# Sequence changes in a nanobody against GlpE

The target was the thiosulfate sulfurtransferase GlpE from Gammaproteobacteria.

Target sequence: MKKFSTVTVTGMPELLAADDALLLDCRLLRDYREGHIENAMHAHDDLVESLIKKADKATPLVIYCYHGHSSEHLAELFGNFGFQNVYSVEGGYARWLESRPPA

Starting nanobody, numbered sequentially along the chain: QVQLVESGGGSVQAGGSLRLSCAASGYPGGILSMAWFRQAPGKGDERVAVILRSGGITNYADSVKGRFTISQDNAKNTVYLQMNSLKPEDTALYYCASVQISGGGDFSENWGQGTQVTVSS

Predicted structure:
């Protein structure tokens, strides 16, 4: 009983266009500080707890990790607490880096 | 690695009660959430109850609301499922799961082996 969907890197902008959508980075804080997807919040324990306690369950959550595996565990956690629009990014930060234009 | 051991299952008549326990060991300090699942014959897994370890926020499947209560004893690293007003359709293998932040900062899951609950008419 999967409680989340997956999304590709190319599908992310449409989901994130919603005013209340949140982008969550569940990599290590050190790696998040060295570079992250624009507007991503670091999914540390306090943020996760606050969202579960206080956020509207219809809030779209888009979650990425390094390669798209550990973000599925966090996505399922949110789904178990009743979030209705939870997405894990296929391929994670690694895939996002590959897809962006060269600087 | 977190290790989970369930106990408290057994056979009971409809209308009866049971209390399940799930004890966590290994490195349980990183556990964010614990949950009870069940698998009945011919059905997929159902999440029955979940508790956020910090703050104690819970969520229940509609099928058990008002009858089952999840609780925790953080000093013993244990969660409980109090099951009241049991029905034959509650017959299942009940198992617990944990979600934690593992080494390296990634989220991971662990699962117990399960304890059988059988409710007879």
């Amino acid at each position: 009983m999967k409680k989340f969907s997956t999304v590709t890197v190319t599908g992310m902008p449409e989901l994130l266009a919603a005013d209340d959508a949140l982008l969550l980075d569940c990599r290590l804080l050190r790696d998040y500080r060295e570079g992250h997807i624009e507007n991503a919040m670091h999914a540390h324990d306090d943020l996760v707890e606050s969202l579960i306690k206080k956020a509207d369950k219809a809030t779209p959550l888009v979650i990425y990790c390094y390669h798209g595996h550990s973000s599925e565990h966090l996505a399922e956690l949110f789904g178990n607490f009743g979030f209705q629009n939870v997405y894990s990014v296929e391929g994670g930060y690694a895939r996002w880096l590959e897809s962006r234009p060269p600087a | 690695q977190v290790q989970l051991v369930e106990s408290g299952g057994g056979s009971v008549q409809a209308g009866g009660s049971l209390r399940l326990s799930c004890a966590a060991s290994g490195y349980p300090g990183g556990i964010l959430s614990m949950a009870w699942f069940r698998q009945a014959p011919g059905k997929g897994d159902e999440r029955v109850a979940v508790i956020l370890r910090s703050g104690g926020i819970t969520n229940y499947a509609d099928s058990v609301k008002g009858r089952f209560t999840i609780s925790q004893d953080n000093a013993k690293n244990t969660v409980y499922l109090q099951m009241n007003s049991l029905k034959p359709e509650d017959t299942a293998l009940y198992y617990c799961a944990s979600v934690q932040i593992s080494g390296g900062g990634d989220f991971s899951e662990n699962w117990g082996q399960g304890t059988q609950v059988t409710v007879s008419s």

Every structure and effect on binding described here was computed, not measured.

## 1. S33G

The S33G change in the nanobody's CDR1 came out far behind the starting design in the prediction. The serine had only grazed target L77 and F81, and the mutant could not be placed reliably on GlpE. Such light contact hardly explains the loss, though glycine may have made the loop too flexible. The starting sequence remained the working design.

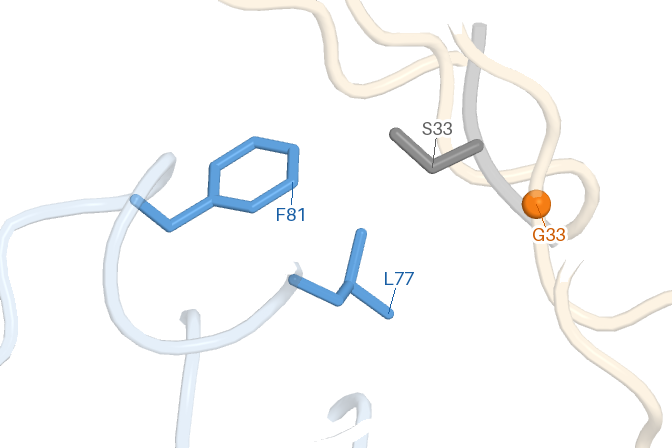
S33G beside target L77 and F81, with the old side chain in gray, the new one in orange and target residues in blue. Here and below, any dashes link polar atoms that lie close in one sampled model; the text follows the consensus of the predictions, so the two can differ.

## 2. G104E and G105D

Predicted binding was reduced when G104E and G105D were made together in CDR3, and neither was kept. Both glycines had brushed target L28, with binder G105 also just reaching target C26. The mutant had no dependable binding mode. Carboxylates may be poorly suited to these nonpolar neighbors, or the loop may have needed a glycine, but the effects of the two changes could not be separated.

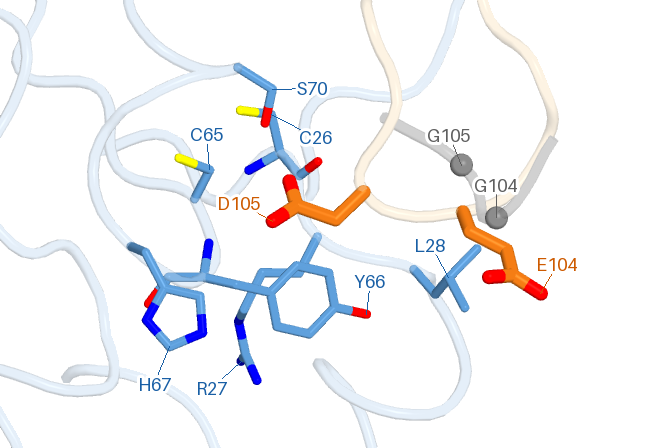
G104E and G105D overlaid on the earlier design's pose, near target C26, L28, Y66 and S70.

## 3. S33R

With S33R in CDR1, the mutant was far inferior by the score and was dropped. The serine had sat at the edge of target L77 and F81, and no trustworthy complex emerged with arginine. Since both removing the side chain and greatly enlarging it fared badly, this position may need something small that still restrains the backbone.

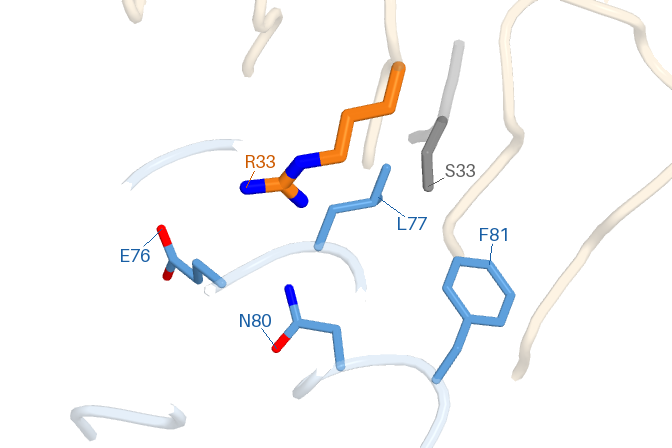
S33R with target E76, L77, N80 and F81.

## 4. T58L

T58L, in CDR2, was predicted to destabilize the complex severely, so the threonine stayed. It had made only glancing contact with target F81, and the leucine mutant's placement was uncertain. The direct contacts did not account for a loss this large.

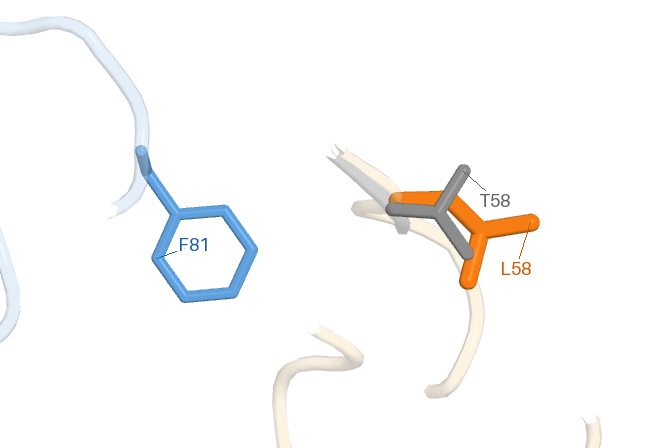
T58L superimposed on the earlier design's pose, beside target F81.

## 5. T58N

T58N at the same position came out behind the working design in the prediction. Asparagine kept a polar group where threonine had skimmed target F81, yet gave no reliable complex either. One possibility is that the β-branched threonine supported the strand carrying binder I57 and N59, both of which rested against target F81. It was retained.

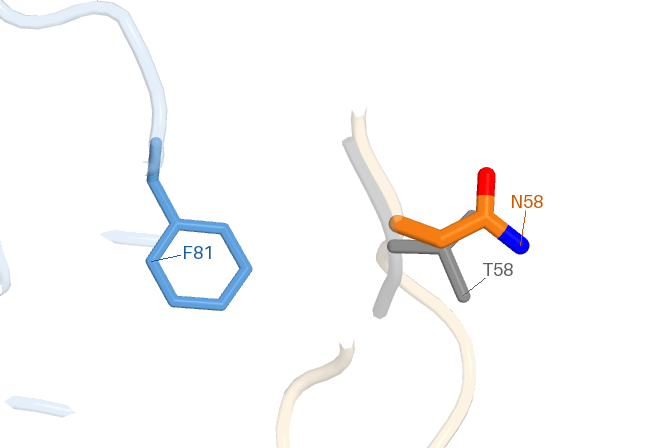
T58N next to target F81.

## 6. V50K and E109D

Combining V50K in CDR2 with E109D in CDR3 greatly reduced predicted binding, and both were discarded. Binder V50 had nestled against target N80 and F81, while binder E109 had leaned on target H73, close to the like charge of target E76. How the mutant would sit was unclear. A lysine charge may have been costly in the valine's snug site, but shortening the glutamate could also have contributed.

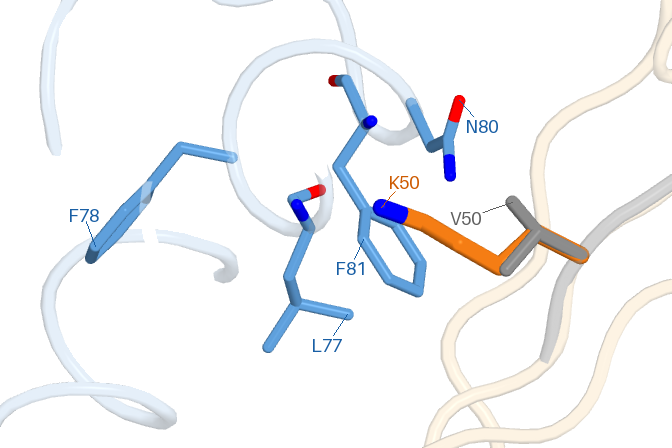
V50K laid onto the earlier design's pose, with target L77, F78, N80 and F81.

## 7. S108V

The CDR3 mutant S108V was inferior to the working design by the score and was set aside. The serine had scarcely reached target H73, and the valine version gave no convincing arrangement. The contacts offered little explanation, although a branched, nonpolar side chain might have disturbed the loop.

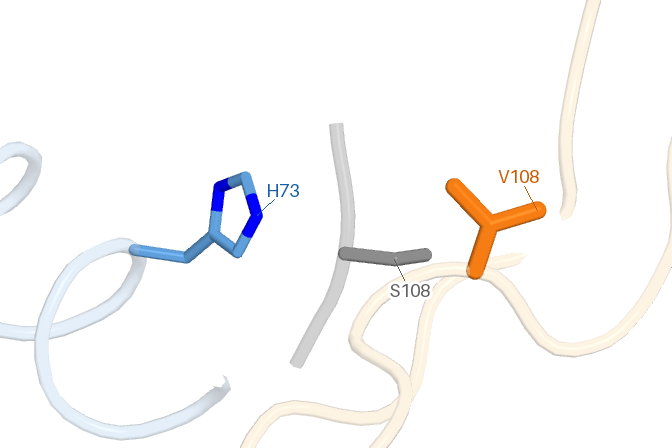
S108V next to target H73.

## 8. V99I

V99I in CDR3 improved predicted binding. Valine had made no consistent contact with GlpE, whereas isoleucine lay against target E76 and L77, both in a helix. In the binder's framework, R47 also gained a hydrogen bond to target N80.

Isoleucine keeps valine's β-branch and adds one carbon, so it probably bridged a small gap to the helix without demanding a different backbone. The V99I mutant became the working design.

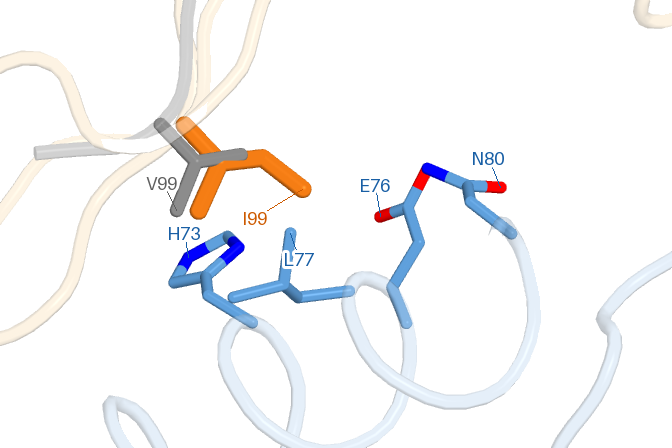
V99I with target H73, E76, L77 and N80.

## 9. L32R

Made on the V99I background, L32R in CDR1 came out far behind in the prediction and was not adopted. Binder L32, which had touched target D45 in the starting design, lay against target L77 in this working design. The arginine mutant could not be positioned with confidence. With the side chain facing a hydrophobic residue in this setting, a positive charge may have lacked a suitable partner.

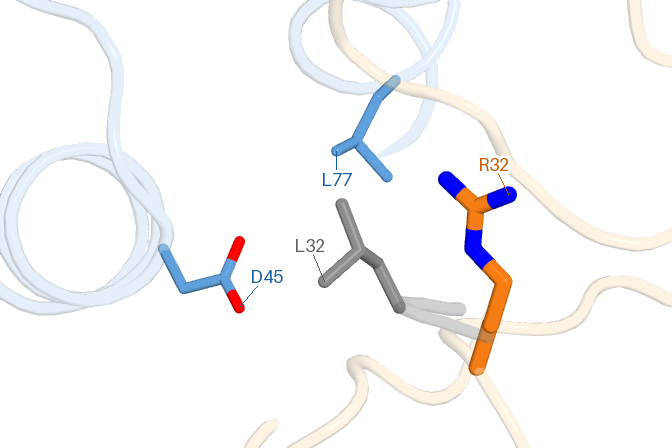
L32R overlaid on the earlier design's pose, with target D45 and L77.

## 10. V50W

The CDR2 change V50W was predicted to destabilize the complex strongly. Valine had fitted against target N80 and F81, and tryptophan left no well-defined binding mode. The indole was probably too bulky for the space. That reading also fits the earlier lysine mutant, although it carried a second change. Valine stayed.

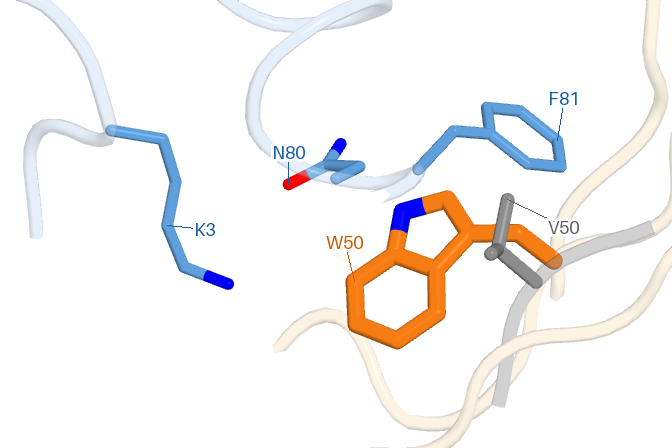
V50W among target K3, N80 and F81.

## 11. G104W

Predicted binding was essentially unchanged by G104W in CDR3. Despite its size, tryptophan only brushed target L28, just as glycine had, and binder R47 lost a hydrogen bond to target N80. The position apparently had room for a large side chain but offered it little to grip. The change was not carried forward.

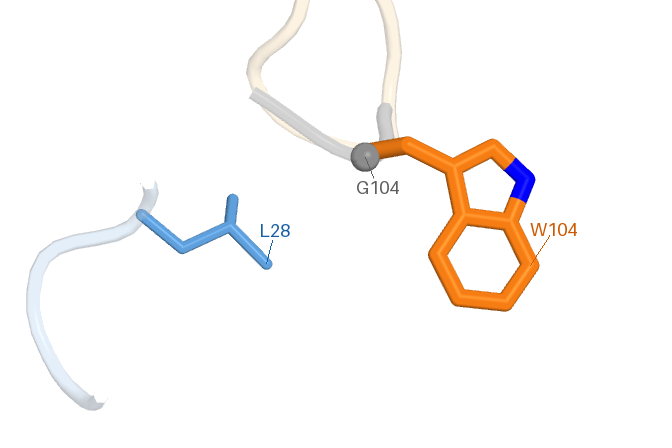
G104W beside target L28.

## 12. F107H

F107H, also in CDR3, was far inferior by the score and was rejected. The phenylalanine ring had pressed against target C26 and L74, while its backbone formed a hydrogen bond with target S70. No reliable complex was found with histidine. Its smaller, more polar ring was probably a poor match for this hydrophobic patch.

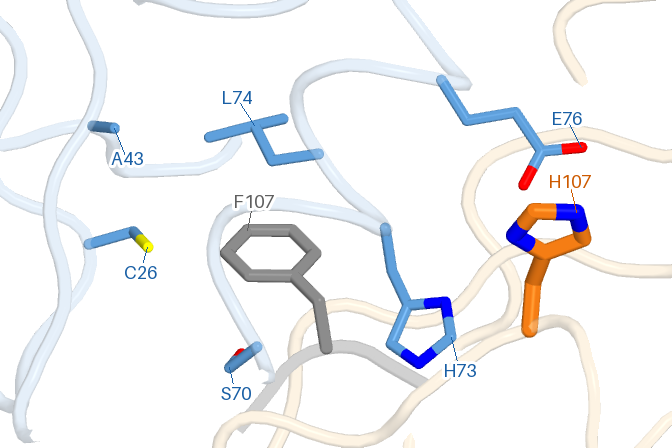
F107H superimposed on the earlier design's pose, near target C26, S70, H73 and L74.

## 13. I51P

Introducing I51P into CDR2 sharply reduced predicted binding, leaving the working design as it was. The isoleucine had only marginal contact with target F81, and the mutant's orientation was unresolved. Proline lacks a backbone NH and restricts the chain's geometry, so it may have distorted the strand between binder V50 and L52, both of which contacted the target.

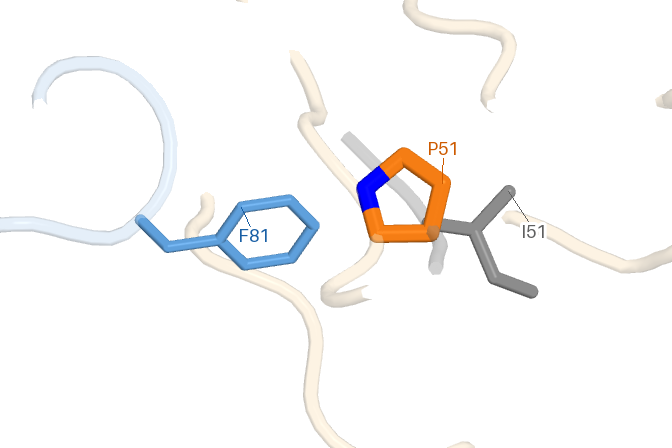
I51P laid onto the earlier design's pose, beside target F81.

## 14. I99L

The I99L mutant in CDR3 came out behind in the prediction. Leucine still touched target L77, but traded target E76 for H73. Binder R47 gained a salt bridge with target E76 while losing its hydrogen bond to the backbone of target N80, and binder S33 lost its packing against target F81.

Moving the side chain's branch point seems to have rearranged the surrounding contacts at a cost that the new salt bridge did not cover. Isoleucine was kept.

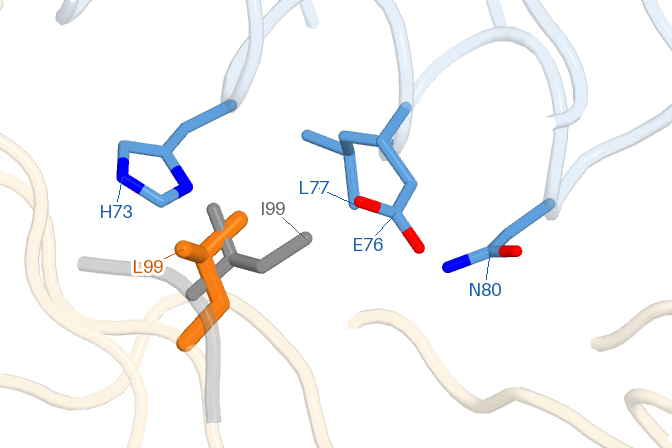
I99L with target H73, E76, L77 and N80.

## 15. F107W and E109T

Together, the CDR3 changes F107W and E109T were far superior to the working design by the score. Tryptophan preserved the contacts with target C26 and L74 and the backbone hydrogen bond to target S70, and it extended to target V48 and L77. Where glutamate had rested on target H73 near the negative charge of target E76, threonine formed hydrogen bonds to H73 through both backbone and side chain. Elsewhere, binder L32 regained contact with target D45, and binder R47 lost a hydrogen bond to target N80.

The larger ring plausibly covered the hydrophobic patch better, while threonine may have relieved charge repulsion. Neither change was tested alone, so the credit belongs to the pair. Both joined V99I in the working design.

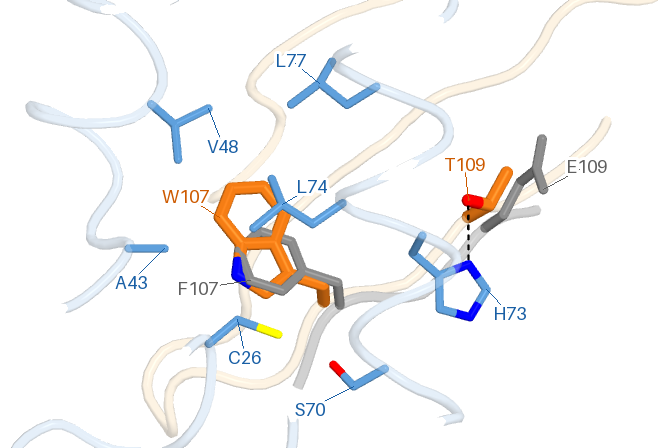
F107W and E109T with target C26, V48, S70, H73, L74 and L77.

## 16. D106I

D106I in CDR3 came out about level with the working design in the prediction. Aspartate had skimmed target S70, and isoleucine added only faint contact with target L28 and Y66. Neither side chain engaged the surface firmly, which may be why swapping a charge for a hydrocarbon mattered so little. The aspartate remained.

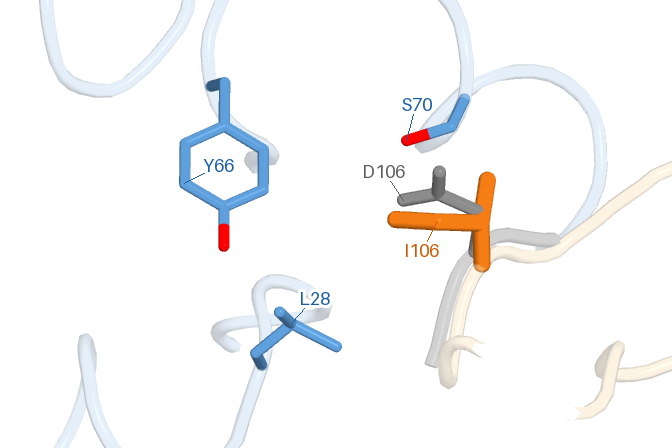
D106I near target L28, Y66 and S70.

## 17. L32R

Made on the background of V99I, F107W and E109T, the CDR1 change L32R was predicted to stabilize the complex and was kept. Leucine had lain against target D45 and V48, whereas arginine stayed against D45 and formed a salt bridge with it. Binder S33 shifted from target F81 to L77, binder I57 gained contact with target I52, and binder I99 reached target H73. Binder W107 gave up its contacts with target V48 and L77.

The same change had come out far behind in mutant 9, when the leucine it replaced faced target L77. Here that leucine already touched the acidic D45, which suggests that the intervening CDR3 changes had positioned it where a positive charge could find a partner.

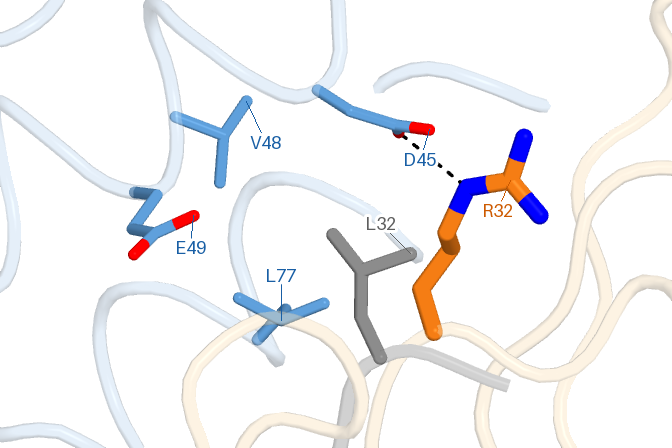
L32R with target D45, V48, E49 and L77.

## The resulting design and what GlpE wants from a binder

The best design overall carried L32R, V99I, F107W and E109T. It came out far ahead of the starting nanobody in the prediction, with a confidently modelled interface.

Final sequence: QVQLVESGGGSVQAGGSLRLSCAASGYPGGIRSMAWFRQAPGKGDERVAVILRSGGITNYADSVKGRFTISQDNAKNTVYLQMNSLKPEDTALYYCASIQISGGGDWSTNWGQGTQVTVSS

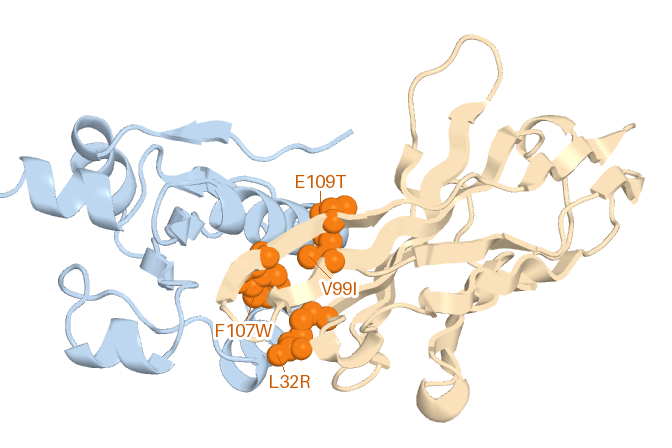
The whole final complex, with the target in pale blue, the binder in pale orange and the side chains that differ from the start as orange spheres.

In CDR3, the predictions favored close packing against the target's helical surface from S70 to L77. At binder position 99, isoleucine did better than valine or leucine and ended up against target H73, E76 and L77. A large aromatic at binder 107 was favored together with a small, neutral hydrogen-bonding residue at 109. In the final model, binder W107 lay against target S70, H73 and L74, with hydrogen bonds to the backbone of target C26 and from its own backbone to S70, while binder T109 bonded to target H73.

CDR2 covered the patch around target I52 and F81 with the aliphatic side chains of binder V50, L52 and I57. Polar contacts bordered it: binder S54 formed a hydrogen bond to target E49, and binder R47 and N59 bonded to the backbones of target N80 and F81, respectively. Of these binder positions only 50 was varied, and the compact valine was preferred. In CDR1, the predictions favored serine at 33 and arginine at 32, the latter only in the background where it paired with target D45.

The predictions argued against bulk at binder 50, glycine or arginine at 33, histidine at 107, valine at 108, and paired acids at 104 and 105. They also disfavored proline at 51 and either replacement of T58, so light contact with the target did not make a position safe to change. Extra hydrophobic surface at binder 104 or 106, where it only grazed GlpE, brought no predicted benefit.